# Changes to a minibinder against an Arsenicibacter rosenii peptidase C51 domain

The target is a peptidase C51 domain-containing protein from Arsenicibacter rosenii.

Target sequence: MTPPDSVLEARRACILRATASQAYVVEKTGRNDHPQIYEYFRVAGFPNAKSWDWHGRAWCGVFVYWAAKECGCVLPKGNYAMVLTWQNLKSFRLLPGEIPKPADVVTYKPYSHVEYVNIWPPDPRKLFFYADGGNTGGSVKTQIMVLRRKADVKTVIRIVR

Starting minibinder sequence: QEYTKEEVLEKIEESVKFLLEKNIEKLVESINSYPKSIVREILKEIERAAPYLDPKSRVEFAIIRKILLKRLKK

In silico complex, binder last:
Amino acid sequence: MTPPDSVLEARRACILRATASQAYVVEKTGRNDHPQIYEYFRVAGFPNAKSWDWHGRAWCGVFVYWAAKECGCVLPKGNYAMVLTWQNLKSFRLLPGEIPKPADVVTYKPYSHVEYVNIWPPDPRKLFFYADGGNTGGSVKTQIMVLRRKADVKTVIRIVR
Amino acid sequence: QEYTKEEVLEKIEESVKFLLEKNIEKLVESINSYPKSIVREILKEIERAAPYLDPKSRVEFAIIRKILLKRLKK
Repeated sequence: MTPPDSVLEARRACILRATASQAYVVEKTGRNDHPQIYEYFRVAGFPNAKSWDWHGRAWCGVFVYWAAKECGCVLPKGNYAMVLTWQNLKSFRLLPGEIPKPADVVTYKPYSHVEYVNIWPPDPRKLFFYADGGNTGGSVKTQIMVLRRKADVKTVIRIVR
Repeated sequence: QEYTKEEVLEKIEESVKFLLEKNIEKLVESINSYPKSIVREILKEIERAAPYLDPKSRVEFAIIRKILLKRLKK
């Protein structure tokens, strides 16, 4: 059963409030290290991430997962620390011709990264959009409403259903 | 003065459009016509994007950034 549009829109708003609430997260030493980053990993199923080699603690994927879980999104089992896990959610992908919406999830062609759409201008002649992401801003922080290029997007994944 | 993200984005789109048209004179003219407050917002947004830019955007934003900085010095 597809929820009413009002429920779906409330869930999108919930996600973007959740990401905005995380704007304070900045890595303590630039080694993927912050108590809240460990919480993203714990929610994603990795309660011992603090003890890992910091190079294995890239957190853009678990940031997206955390906000999704905060807002009641249901996702298949998988390792959401990996960008490829998001990219490979084929049944969640936008169909050709569909326009991205706030709280859609995007992956990128030029780099291994995953974020939420915040503002996607619907005019296809516009080159840019705004995103919310973790492990950005010099790879050390959460950034909200950061400029991105539409042409760099590889996949769009609609997790609000 | 506060600007919405959409207003700032519109100016960034215009600037990149002039670059794609190779119309540097129009690019400079348009940036010089903006209040300095929005010039600062445009500069902030293109700098915040930097770690995740394709090579083309990197070159475009370097050019635009130089023009924005010149405008702020006037």

All structures and effects on binding described here are computed predictions, and none has been tested by experiment.

## A49D and S57A

Binder A49, in helix 3, rests against target L147, while binder S57, in helix 4, hydrogen bonds to target R149. Changing them to aspartate and alanine gives a large predicted loss, and the starting design remains the parent. The mutant has no reliable docked position. A charge beside leucine and the removal of a hydroxyl could each be responsible.

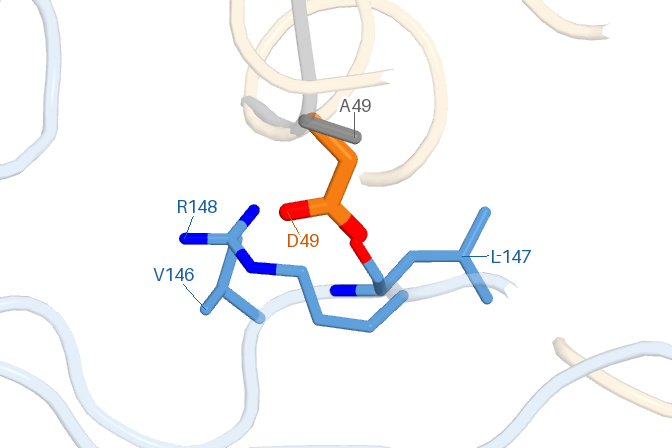
A49D is overlaid on the parent's pose near target V146, L147 and R148, with the old side chain gray, the new one orange and target residues blue. These views use one predicted model apiece and draw its polar contacts as dashes; the discussion ignores those that don't recur across predictions.

## D54S

Binder D54 sits in the loop before helix 4, against the similarly charged target D152. Serine here is predicted to stabilize the complex, and this mutant becomes the parent. S54 hydrogen bonds to D152, and the backbone of binder A49 gains a bond to target R148. Relief of repulsion between the carboxylates probably explains the gain.

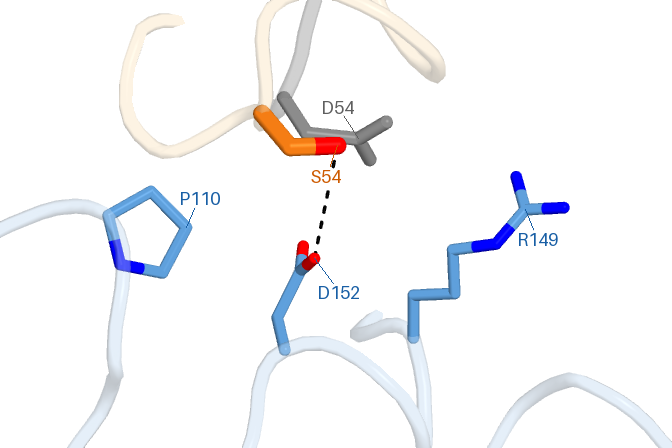
D54S is shown with target P110, R149 and D152.

## E6D and R48E

In helix 1, binder E6 grazes target I119. In helix 3, binder R48 hydrogen bonds to the backbone of target I144 and M145, and through its own backbone to Q143. Together, E6D and R48E are predicted to destabilize the complex severely, so the parent stands. D6 has no lasting contact, and E48 only brushes target Q143 and V146. Glutamate cannot donate hydrogen bonds as arginine does, a plausible cause, though E6D may contribute.

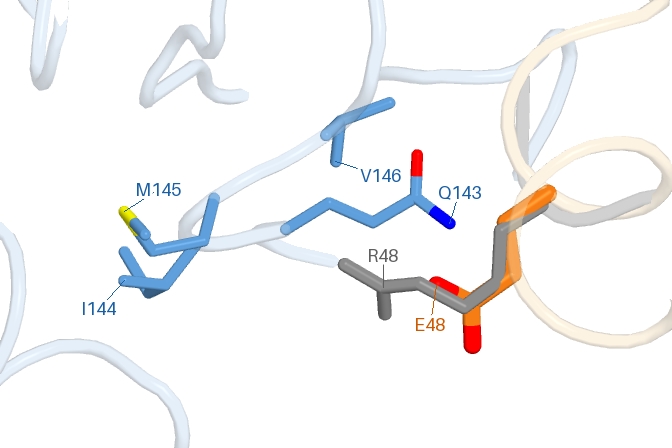
R48E is shown with target Q143, I144, M145 and V146.

## E6D and F61P

This mutant shortens E6 again, at its light contact with target I119, and puts proline in place of binder F61, which lies against target F128 and L147. A large predicted loss follows, and neither change is kept. No dependable pose emerges. Proline removes an aromatic ring and may distort helix 4, but its effect cannot be separated from that of E6D.

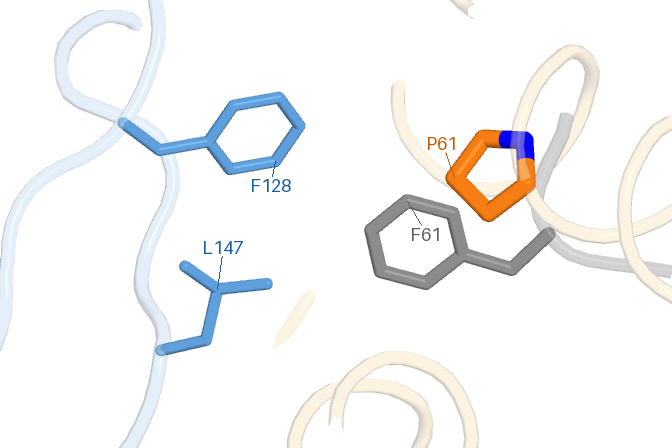
F61P is shown with target F128 and L147.

## L9M and E13D

Both changes fall in helix 1. Binder L9 contacts target F128 and Y130, while binder E13 lies along target K126, L127 and F128, hydrogen bonding to the backbone of the latter two. The pair yields a predicted gain and joins D54S in the new parent.

M9 extends the packing to target P121, F129 and L147. D13 gives up F128 but keeps K126 and the bond to L127. Nearby, binder E10 forms a salt bridge with target K126, and binder K17 reaches target L127 and the R125 backbone. Flexible methionine may fill the hydrophobic surface better while the shorter aspartate lets the helix settle, although neither is tested alone.

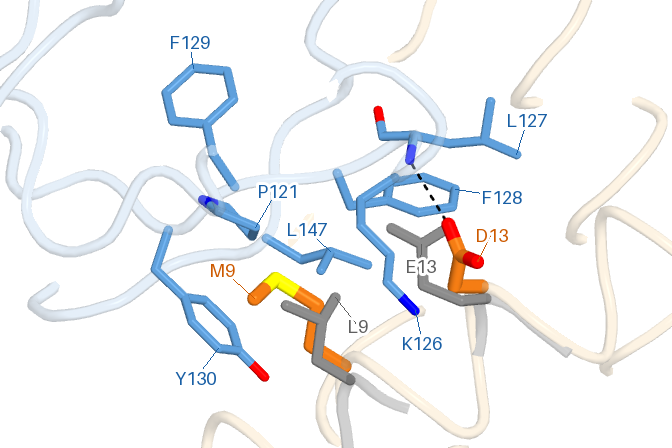
L9M and E13D are shown with target P121, K126, L127, F128, F129, Y130 and L147.

## A49M

Methionine replaces the small binder A49 where it meets target L147. The change is predicted to destabilize the complex greatly and is dropped. As with the mutant carrying aspartate here, no convincing binding mode appears. Since even a hydrophobic replacement fares poorly, space is probably limiting.

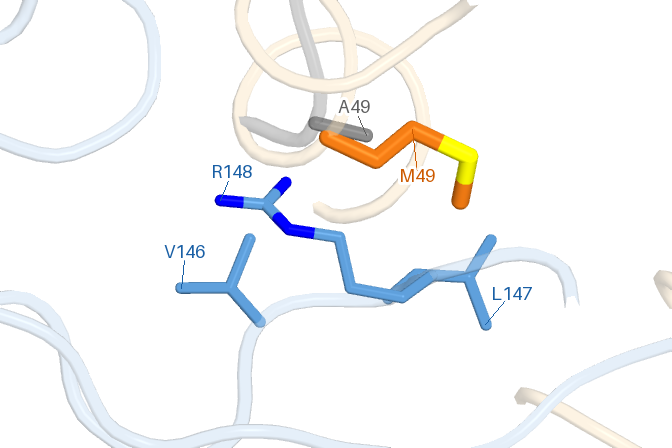
A49M is overlaid on the parent's pose near target V146, L147 and R148.

## M9L and R48K

Binder M9, which spans target P121, F128, F129, Y130 and L147, reverts to leucine. Lysine replaces binder R48, the partner of the target backbone at I144 and M145. The result is a predicted loss, leaving the parent in place. K48 preserves those hydrogen bonds, whereas L9 no longer reaches F129 or L147. Reduced packing is a reasonable explanation, but lysine may also be an imperfect substitute.

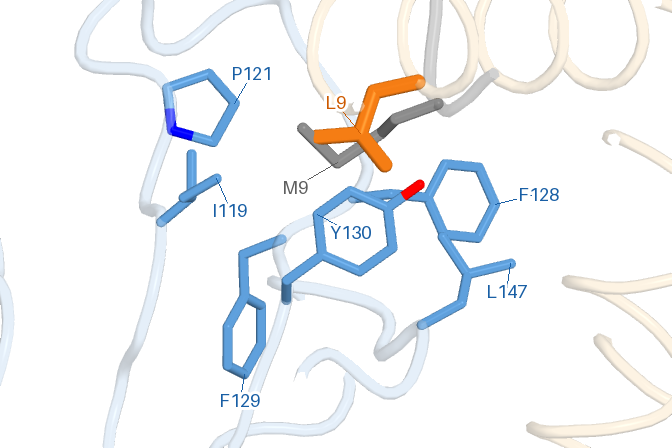
M9L is shown with target I119, P121, F128, F129, Y130 and L147.

## K5L

Binder K5, early in helix 1, leans on target Y130 and M145. Its backbone hydrogen bonds to Y130, and its side chain to the M145 backbone. Leucine leaves predicted stability essentially unchanged and is not adopted. L5 retains the packing and the Y130 bond but loses the bond to M145, suggesting that the hydrocarbon portion of lysine matters more than its charged tip.

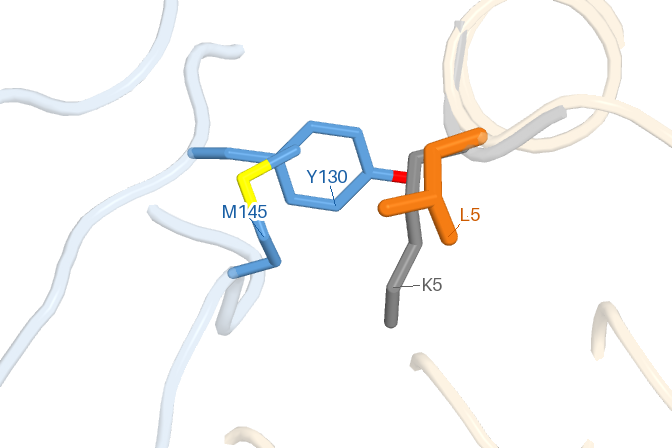
K5L is shown with target Y130 and M145.

## R48W and F61N

Tryptophan replaces binder R48, which bonds to the backbone of target I144 and M145, and asparagine replaces binder F61, which covers target F128 and L147. The predicted loss is large, and the parent is retained. W48 engages only target Q143, and N61 just skims target R149. Both the backbone bonds and the aromatic packing disappear, so either could account for the result.

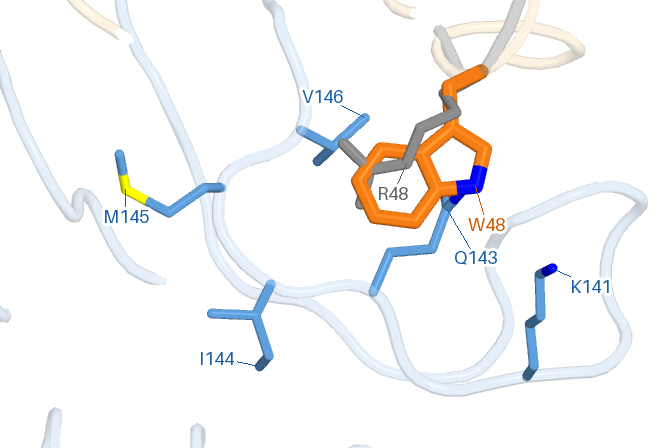
R48W is shown with target K141, Q143, I144, M145 and V146.

## E60Q

Binder E60, in helix 4, forms a salt bridge with target R149. Glutamine, similar in size but neutral, is predicted to destabilize the complex sharply and is not carried forward. The model cannot place this mutant with confidence. Because the shape changes so little, the negative charge appears to be what counts.

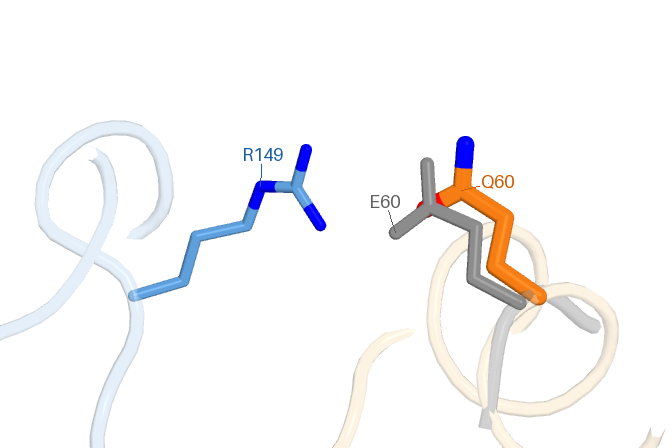
E60Q is overlaid on the parent's pose near target R149.

## E6R and R48F

Binder E6, resting on target I119, becomes arginine, while binder R48, bonded to the backbone of target I144 and M145, becomes phenylalanine. This combination brings a large predicted loss and is set aside. R6 makes only glancing contact with target I119 and Y130. F48 lies against target Q143 and V146, but its ring offers no hydrogen bond donor. That deficit is a likely contributor, alongside any cost of the charge reversal at position 6.

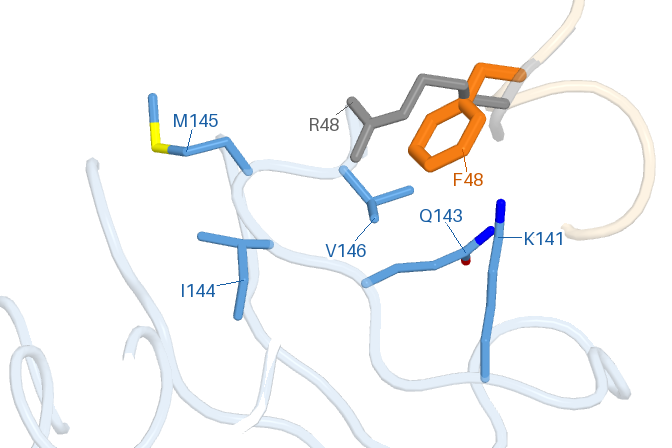
R48F is shown with target K141, Q143, I144, M145 and V146.

## M9I and R48F

R48F, at the same contact with target I144 and M145, is now paired with isoleucine at binder M9, on the patch around target F128. The complex is predicted to be strongly destabilized, and the parent stays. I9 keeps most of methionine's partners but loses target P121, and F48 again lacks the backbone bonds. The shared change points toward R48F, without clearing isoleucine.

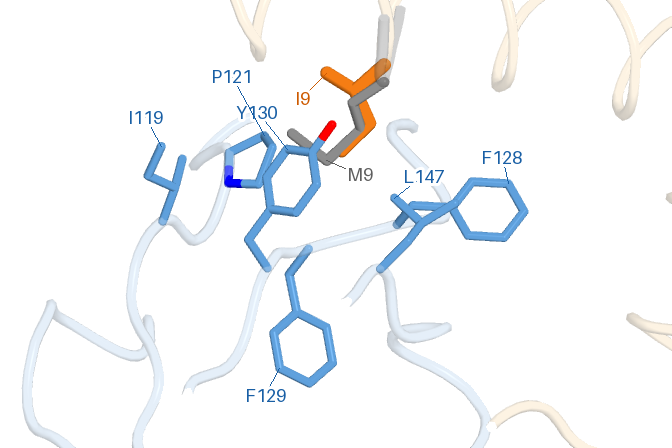
M9I is shown with target I119, P121, F128, F129, Y130 and L147.

## P51L

Binder P51, in the loop after helix 3, touches target G137 and G138. With leucine there is no appreciable predicted gain or loss, so proline is kept. L51 contacts target T136, G138 and S139, apparently trading one shallow contact with this loop for another.

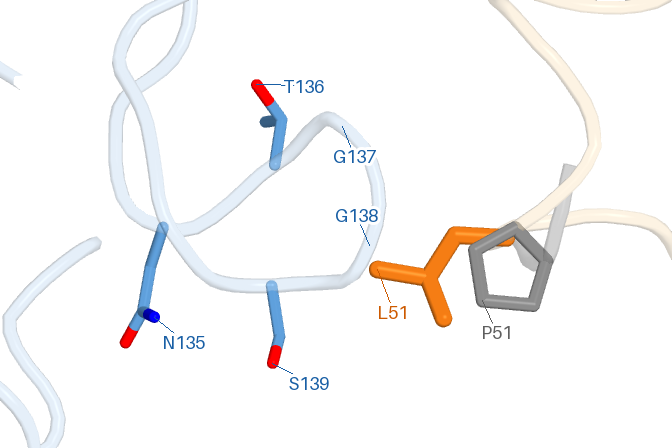
P51L is shown with target N135, T136, G137, G138 and S139.

## E10S and E60V

Binder E10 and E60 form salt bridges with target K126 and R149, respectively. Substituting serine and valine produces a large predicted loss, and both glutamates stay. S10 scarcely reaches K126, and V60 makes no persistent target contact. Given the result for E60Q, losing the bridge to R149 could be sufficient, which leaves the importance of E10 unresolved.

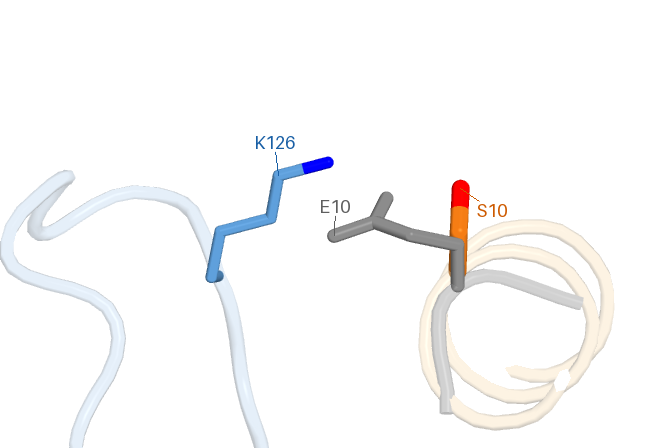
E10S is shown with target K126.

## A50L

Binder A50, at the start of the loop after helix 3, has no consistent contact with the target. Leucine is predicted to be about neutral, and the parent is unchanged. L50 only grazes target G137 and G138, so the added bulk probably buries little surface.

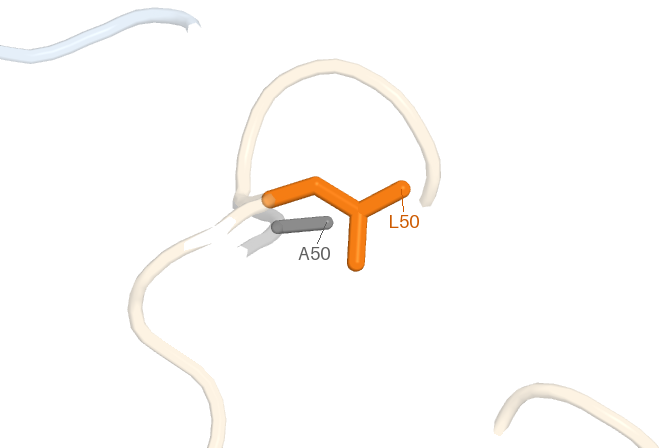
A50L is shown with no target residue close enough to be drawn.

## V8F

Binder V8, in helix 1, lightly touches target Y130. Phenylalanine is predicted to destabilize the complex substantially and is discarded. No well-defined pose results. The ring may crowd the interface or disturb the binder's own helix packing, but the contacts do not settle which.

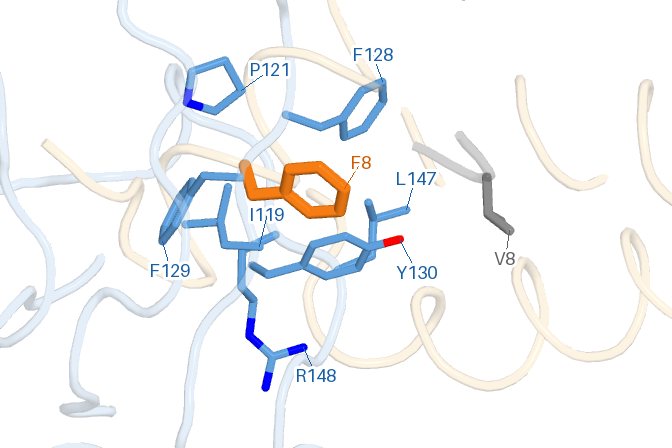
V8F is overlaid on the parent's pose near target I119, P121, F128, F129, Y130, L147 and R148.

## D13S

Binder D13 sits against target K126 and L127 and hydrogen bonds to the L127 backbone. Serine gives a predicted loss, so aspartate remains. S13 keeps the hydrogen bond and touches target F128, but loses K126. An acidic side chain beside that lysine, which both glutamate and aspartate supply, therefore seems useful.

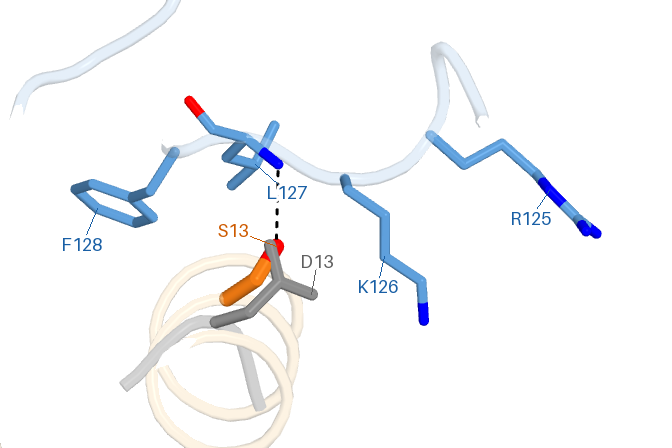
D13S is shown with target R125, K126, L127 and F128.

## E60N

Asparagine, shorter and uncharged, replaces binder E60 at its salt bridge with target R149. The predicted loss is large, and the change is rejected. As with glutamine, the mutant finds no reliable pose, suggesting that an amide cannot stand in for the carboxylate.

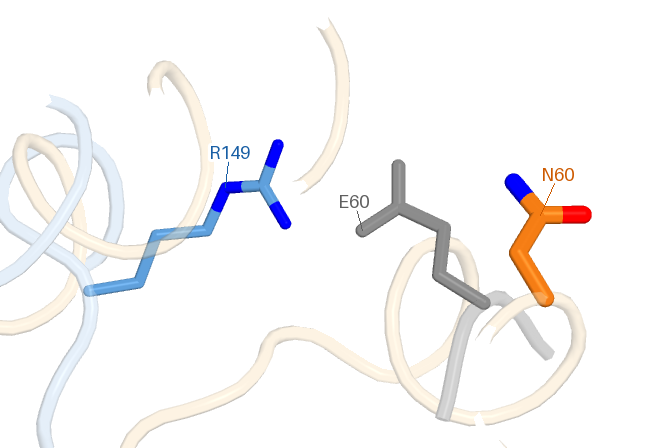
E60N is overlaid on the parent's pose near target R149.

## What the target wants from a binder

The best design carries L9M, E13D and D54S. Its interface is modeled with confidence, and it is predicted to form a much more stable complex than the starting design.

Final sequence: QEYTKEEVMEKIDESVKFLLEKNIEKLVESINSYPKSIVREILKEIERAAPYLSPKSRVEFAIIRKILLKRLKK

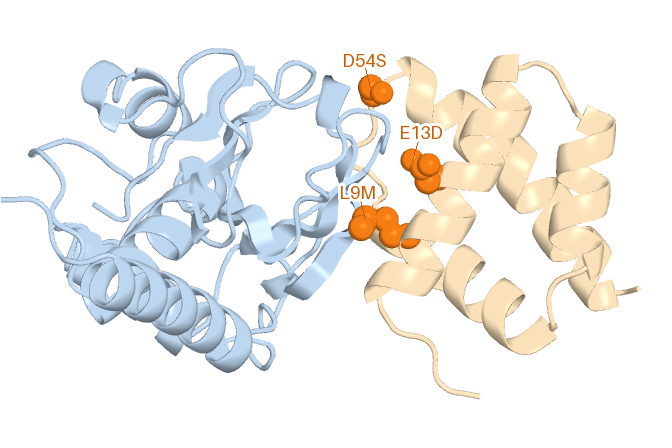
The final complex is shown with the target pale blue, the binder pale orange and the side chains that differ from the start as orange spheres.

The predictions favor hydrophobic coverage of the target surface around F128, Y130 and L147, supplied by binder M9, I12, V16 and F61. Binder position 49 is best kept small, and a bulky ring at position 8 is disfavored.

Around this patch, the predictions favor matched polar groups. Glutamate at binder position 60, facing target R149, has the clearest support, since even neutral amides bring large predicted losses. Binder position 48 suits a long, basic donor, preferably arginine, for the backbone of target I144 and M145. Acidic and aromatic replacements there fare poorly, though always in the company of other changes. Aspartate suits binder position 13, beside target K126.

At binder position 54, serine is preferred to an acid near target D152. In the final model S54 rests on target P110 and no longer bonds to D152, so avoiding repulsion probably matters more than that bond. Binder positions 5, 50 and 51 each accept leucine, with no predicted benefit.